# Reading the interface of a nanobody and a Roadblock/LAMTOR2 domain

The target is a Roadblock/LAMTOR2 domain-containing protein from Dimargaritaceae, possibly just one domain of it: MLQQNTLVKVLNQALSGGVDTVVLFNRKGEVHTSVSNHPDSIQHGAIVSTILSQSCNILVDEFHQNALKENLQYSILIFEEGKVGIALAGRGVIGLMASMDTPTGNLRLKLKSLQKHLQEPLDTVDPELF

The starting binder is a 125-residue nanobody, numbered sequentially rather than by an antibody scheme: DVQLVESGGGLVQPGGSLRLSCAASGRTLLFMPMGWFRQAPGKAREFVVAITWDGKTKDAVSLEGRFTISRDNAKNTVYLQINSLRPEDTAVYYCASSAINSARYLERYPDDLYWGQGTLVTVSS

Predicted complex (target, then binder):
Amino acid sequence: MLQQNTLVKVLNQALSGGVDTVVLFNRKGEVHTSVSNHPDSIQHGAIVSTILSQSCNILVDEFHQNALKENLQYSILIFEEGKVGIALAGRGVIGLMASMDTPTGNLRLKLKSLQKHLQEPLDTVDPELF
Amino acid sequence: DVQLVESGGGLVQPGGSLRLSCAASGRTLLFMPMGWFRQAPGKAREFVVAITWDGKTKDAVSLEGRFTISRDNAKNTVYLQINSLRPEDTAVYYCASSAINSARYLERYPDDLYWGQGTLVTVSS
């Protein structure tokens, strides 16, 4: 079982180099876990939730339309507010938010690192908790 | 890192109502679930109710729906409305939270949660 302290530690490692928020979703787009070092703002939380939830739905729909996808995949989305990286990991979806100045290659590397660390734990997570 | 402060406890008469509040603060407030537990004198702490960030709730079956949770994400605050109070509801009420946004996680793994200090509710004539 993936304990919250271990999960938070893994996600916090991605909070650098322009990435200020990491969110883990289930495949329905519901938030499971998040970490952020963005200035504490209730408005920031609402914006993050909307952007990441919509971006997660796009990625999940692509997975359903392509049933033979066996490899880990990712998407980078660019908005006026910043950049979003989305990737599948096990039964979950990883979302990163970063500033516009953040190189997309950095997002890709962080997504791949998170996928590697979270793939197996999220494959075996209790469905009732995810 | 996460701090939870309960308030609203006090002395109430049987049949009355009370509303408890829990204000949350800390670095990782986004998308966290909140819940309530209680501990009567000489008894184990028991789950009462929880709510996820996105508003899904889970109640303890034994409480017969007398406990209603709501949240105001703009204030990082959750509320527990307790109706039809009975003497057996006398307890210290604790607010709890988790980095994992699941009401079932709060119910199932109390040893892994962030906890407040508690607020006392006394139901007595």

The site spans the target's N-terminus around Gln4, a strand around His32 and Ser34, a helix bearing Val48, and an acidic tail around Glu128. The binder meets it mainly through its CDR1 and CDR3 loops. All structures and binding outcomes here are computed, and none has been measured. Each variant is built on the running best and compared with it.

## 1. Tyr114Asn

The binder's Tyr114, in CDR3, rests against target Gln4. Given this replacement, the model expects diminished binding. Asn114 cannot be placed reliably, but its small amide probably offers Gln4 less surface than the ring does.

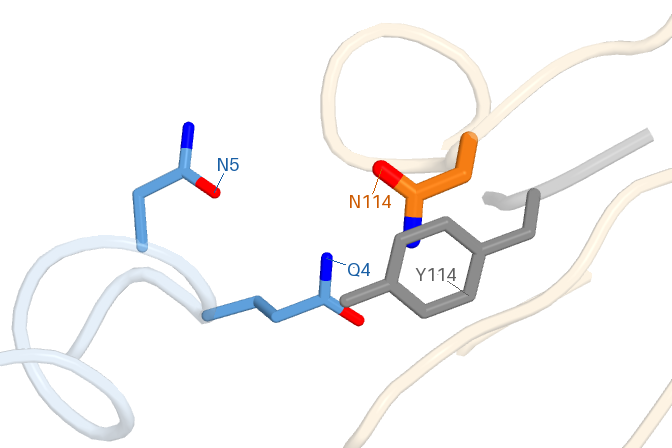
Tyr114Asn near target Gln4 and Asn5, with the old side chain gray, the new one orange and target residues blue. These views use one predicted model apiece and draw its polar contacts as dashes; only those that persist from model to model count as bonds in the text.

## 2. Leu113Phe

Neighboring Leu113 only grazes target Gln4. The binder with Phe113 should bind far less avidly than the running best, by prediction. No dependable pose emerges, and so slight a contact hardly explains the loss; the ring may disturb CDR3 itself.

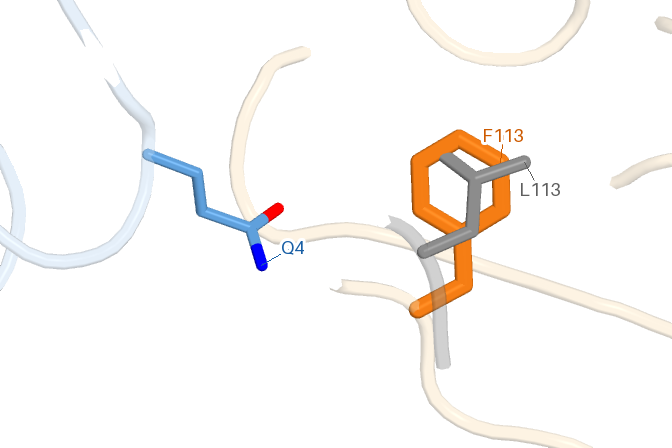
Leu113Phe near target Gln4.

## 3. Ser102Asp

Ser102, in CDR3, brushes target Glu128 and Leu129. Aspartate here is predicted to destabilize the complex. The pose is uncertain, though repulsion from the target's acidic tail is a plausible cause.

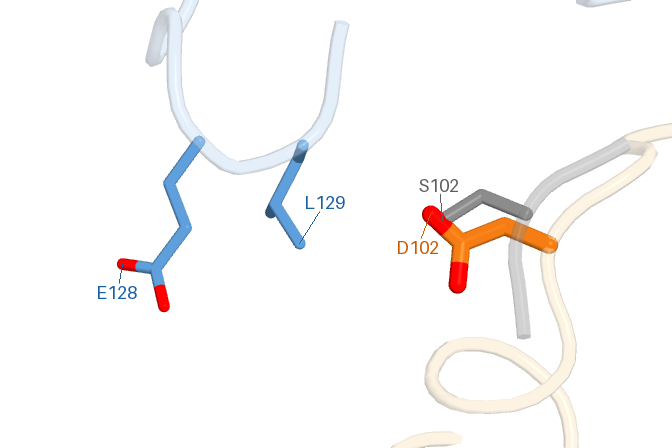
Ser102Asp near target Glu128 and Leu129.

## 4. Ala99Pro

Ala99, in CDR3, lies against target Gln4 and hydrogen-bonds to it through the backbone. Under this replacement, the modelled interface becomes much weaker, with no trustworthy pose. Proline lacks an amide hydrogen and restricts the backbone, either of which could spoil a close fit.

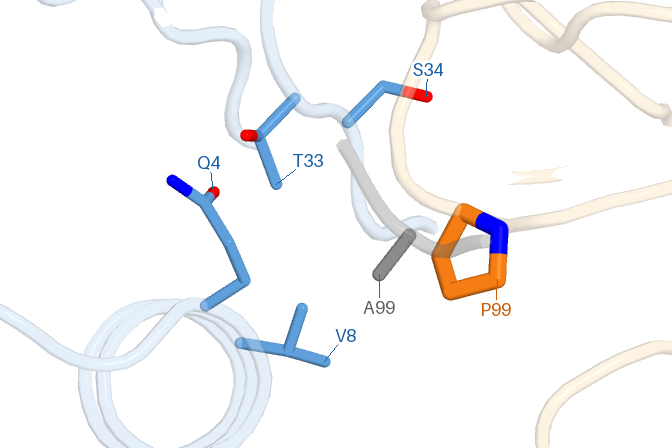
Ala99Pro near target Gln4, Val8, Thr33 and Ser34.

## 5. Leu29Phe

Leu29, in CDR1, has no consistent contact with the target. Leu29Phe gives a better predicted binder and becomes the running best. The ring reaches target Val8 and Val35, so an idle position probably now contributes hydrophobic contact.

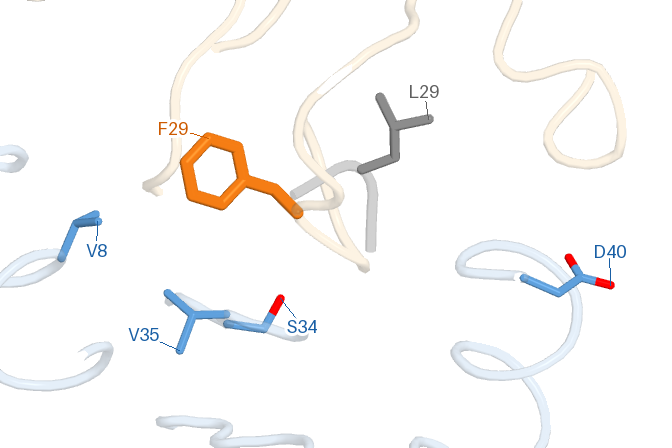
Leu29Phe near target Val8, Ser34, Val35 and Asp40.

## 6. Leu30Ile

Leu30, in CDR1, makes a backbone hydrogen bond to target Ser34 and touches Ser36, Ser41, His44 and Gly45. Given isoleucine, the model expects essentially unaltered binding, so Leu30 stays. Ile30 keeps only the Ser34 and Ser36 contacts, but a new backbone bond between binder Thr28 and target Ser36 may compensate.

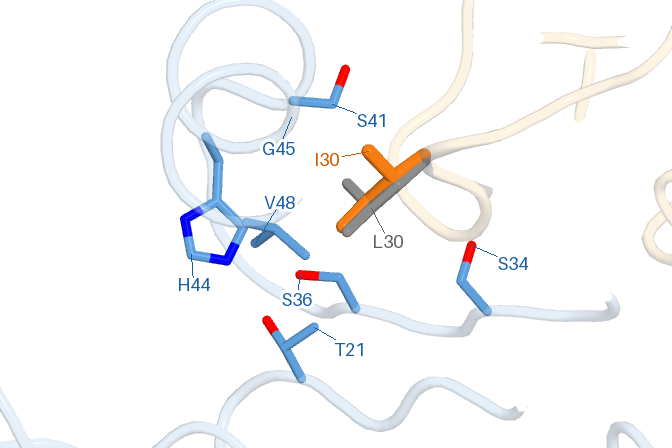
Leu30Ile near target Ser34, Ser36, Ser41, His44 and Gly45.

## 7. Tyr109Met

Tyr109, in CDR3, sits against target Met1 and Leu129. The binder with Met109 is expected to bind less avidly. Methionine finds no lasting contact, and the pose shifts: binder Ala99 and Ile100 reach target Val8, and Ala99 bonds to the Ser34 backbone, while Ser98, Ala99 and Asp112 lose their hydrogen bonds to target Gln4. A flexible chain seems to brace the target's termini less well than a ring.

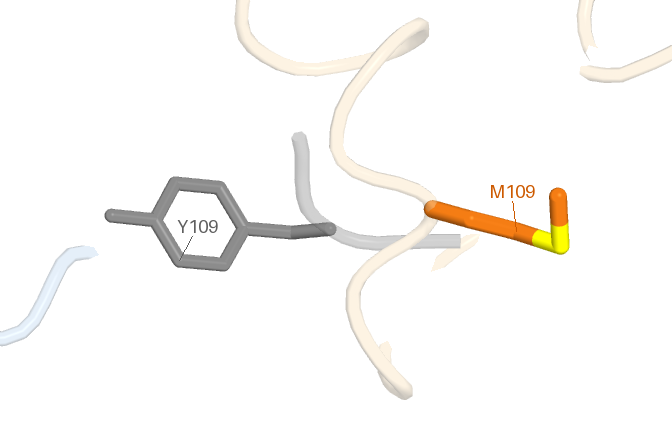
Tyr109Met, with the old binder laid onto the new pose and no target residue close enough to draw.

## 8. Tyr105Gln

Tyr105, also in CDR3, leans on target Leu129. Glutamine is predicted to destabilize the complex greatly. Its placement is unresolved, but a flexible polar chain is probably a poor partner for leucine.

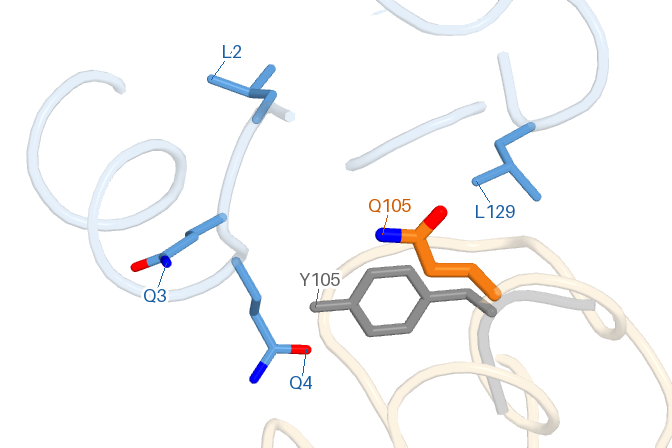
Tyr105Gln near target Leu2, Gln3, Gln4 and Leu129.

## 9. Asp112Glu

Asp112, in CDR3, hydrogen-bonds to target Gln4 through its backbone. With glutamate, the modelled interface becomes neither stronger nor weaker, and Asp112 stays. The bond survives, as seems reasonable when the charge is kept and the side chain grows only a little.

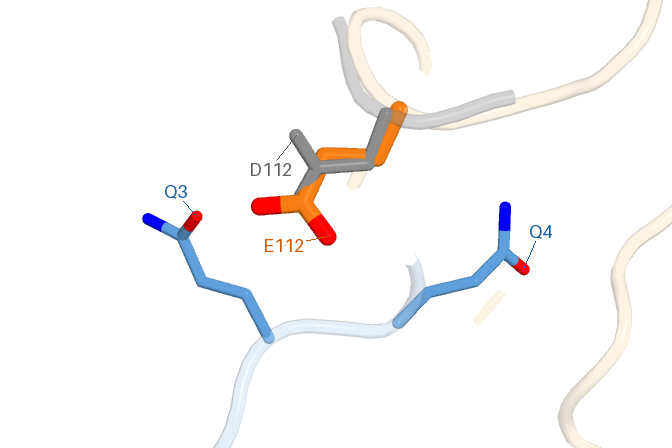
Asp112Glu near target Gln3 and Gln4.

## 10. Ile100Gly

Ile100, in CDR3, contacts target Gln4 and His32. Ile100Gly gives a far worse predicted binder, without a credible pose. Glycine removes the side chain linking these target residues and probably loosens the loop too.

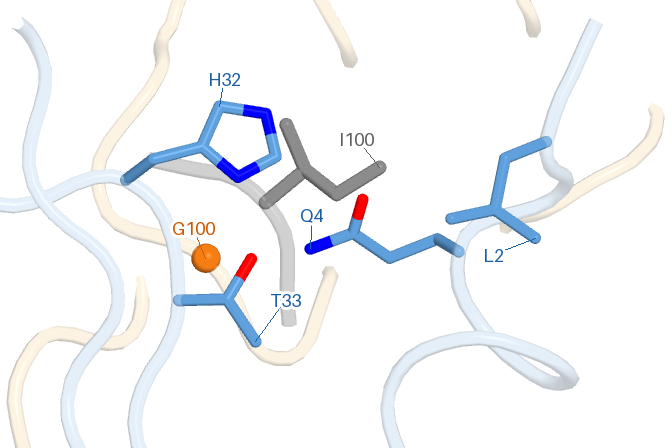
Ile100Gly near target Leu2, Gln4, His32 and Thr33.

## 11. Asp112Tyr

This variant returns to Asp112 and its backbone bond with target Gln4. Given tyrosine, the model expects sharply diminished binding and settles on no clear pose. Since glutamate is tolerated, the ring's bulk or the lost charge may be responsible. Even a backbone contact can depend on its side chain.

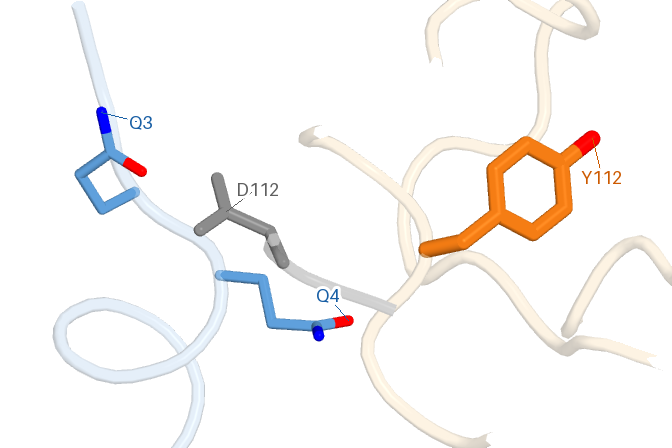
Asp112Tyr, laid onto the earlier design's pose, near target Gln3 and Gln4.

## 12. Tyr105Ile

Tyr105, which touches target Leu129, now becomes isoleucine. This binder is predicted to bind less avidly than the running best. Ile105 still reaches Leu129, and the loss is milder than with glutamine. Hydrophobicity therefore seems to supply only part of what tyrosine offers.

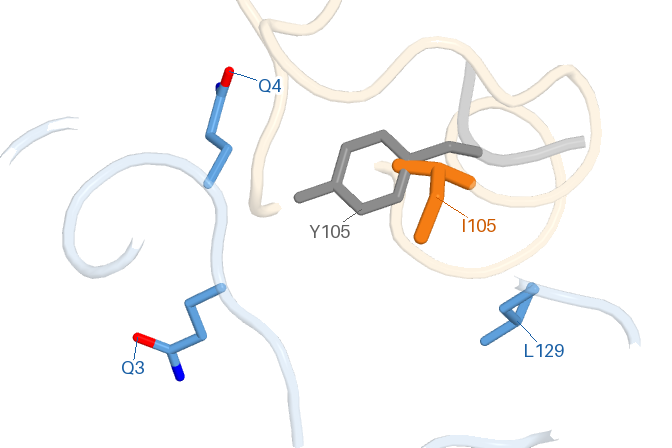
Tyr105Ile near target Gln3, Gln4 and Leu129.

## 13. Tyr109Phe

Here Tyr109, against target Met1 and Leu129, loses its hydroxyl. The replacement leaves the modelled complex about as stable, and tyrosine stays. Phe109 keeps those contacts, although binder Tyr105 slips off Leu129. Taken with the methionine variant, this suggests that the ring matters more than the hydroxyl.

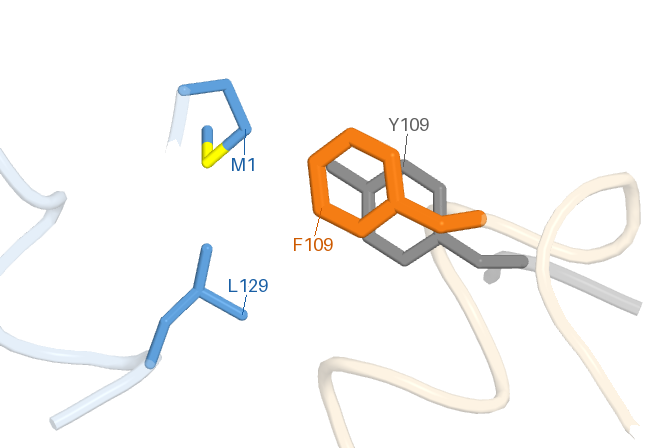
Tyr109Phe near target Met1 and Leu129.

## 14. Phe29Ser

Phe29 lies against target Val8 and Val35. With serine, the predicted interface becomes stronger, and this variant is the new running best. Ser29 trades those contacts for a hydrogen bond to the backbone of target Ser34, while binder Leu30 reaches target Pro39. Both phenylalanine and serine engage the target where leucine did not, and the hydrogen bond with its accompanying fit appears to be worth more.

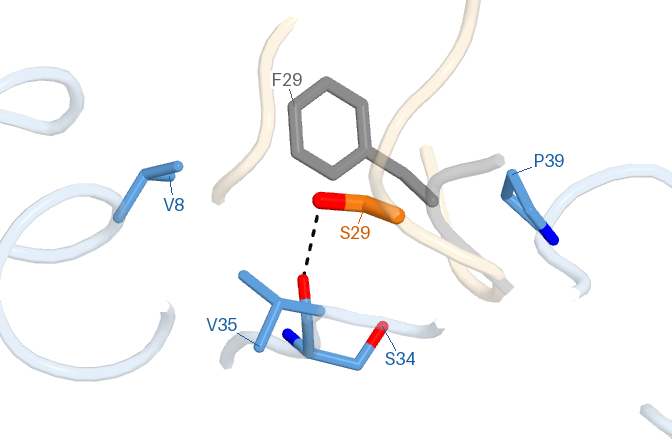
Phe29Ser near target Val8, Ser34, Val35 and Pro39.

## 15. Ser102Arg

Ser102 now only skims target Leu129. Ser102Arg gives a better predicted binder and is carried forward. Arg102 hydrogen-bonds to the backbone of target Val31 and lies along His32, Leu129 and Phe130. Its length probably lets it bridge strand and tail. Positive charge may also suit a neighborhood where aspartate fares poorly, although no salt bridge appears.

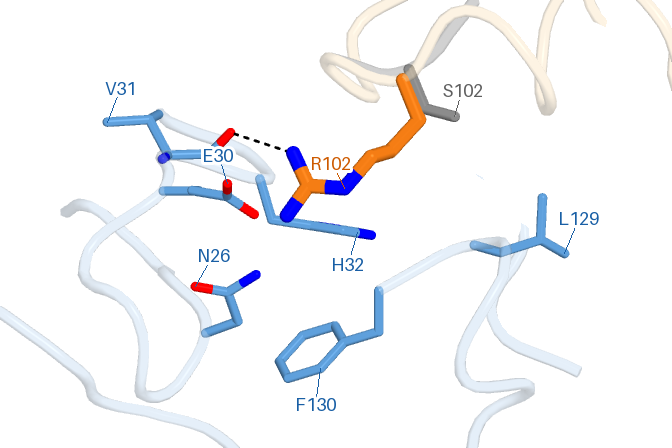
Ser102Arg near target Glu30, Val31, His32, Leu129 and Phe130.

## 16. Arg108Tyr

Arg108, in CDR3, forms salt bridges with target Asp126 and Glu128. Given tyrosine, the model expects diminished binding. Tyr108 holds no stable contact, and binder Arg104 loses its packing with Glu128. A hydrogen bond gained between binder Ser98 and target Gln4 apparently cannot offset the lost charge pairing.

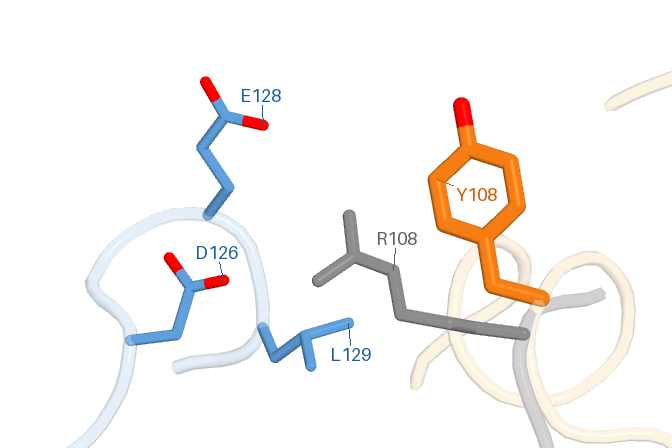
Arg108Tyr near target Asp126, Glu128 and Leu129.

## 17. Ala99Ser

Ala99, touching and backbone-bonded to target Gln4, gains a hydroxyl. The binder with Ser99 is expected to bind less avidly, so alanine stays. The Gln4 contacts persist and binder Ser98 also bonds to Gln4, but binder Leu30 loses target Pro39 and Val48. The local contacts do not explain the loss; a small change in seating may carry through to CDR1.

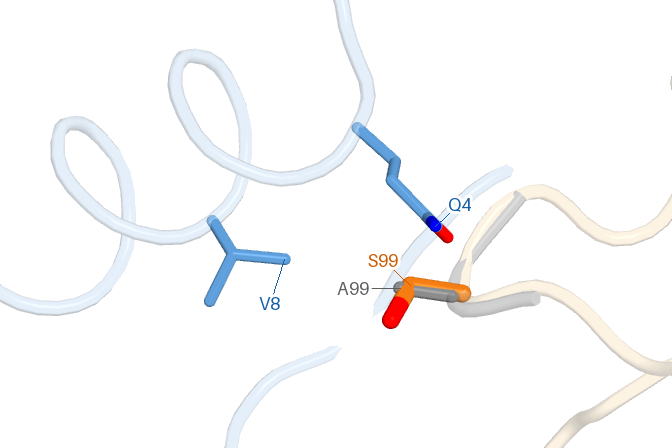
Ala99Ser near target Gln4 and Val8.

## What this target wants

The overall best is variant 15, which carries Leu29Ser + Ser102Arg relative to the start. It has a confidently modelled interface and is predicted to bind far better than the starting nanobody.

Its sequence is: DVQLVESGGGLVQPGGSLRLSCAASGRTSLFMPMGWFRQAPGKAREFVVAITWDGKTKDAVSLEGRFTISRDNAKNTVYLQINSLRPEDTAVYYCASSAINRARYLERYPDDLYWGQGTLVTVSS

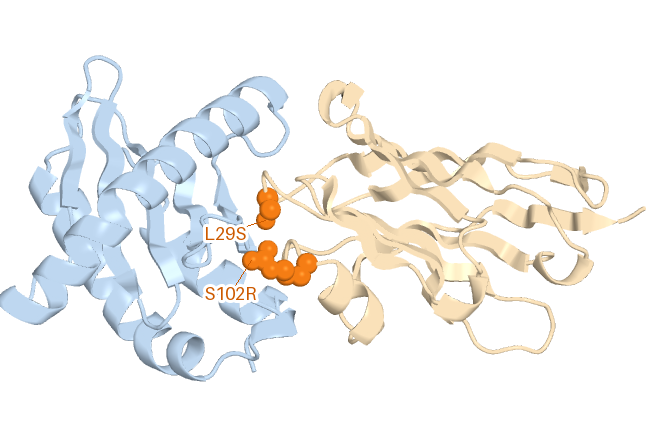
The whole final complex, with the target pale blue, the binder pale orange and side chains that differ from the start as orange spheres.

Around target Gln4, the predictions favor keeping the binder's CDR3 closely fitted: alanine at 99, isoleucine at 100, an acidic residue at 112, leucine at 113 and tyrosine at 114. Toward the target's tail, they favor arginines at 102 and 108, tyrosine at 105 and an aromatic ring at 109.

Along the target's strand, they favor serine at binder position 29, bonding to the Ser34 backbone, with leucine or isoleucine at 30. The binder's Phe31 against target Val23, Val31 and Val48, Asn101 along the strand backbone, and the salt bridges from Lys56 to target Glu30 and Arg104 to target Glu128 also belong to the modelled interface, but remain untested by replacement.

The predictions argue against negative charge at 102, losing positive charge at 108, proline or serine at 99, glycine at 100, large rings at 112 or 113, and giving up the rings at 105, 109 or 114.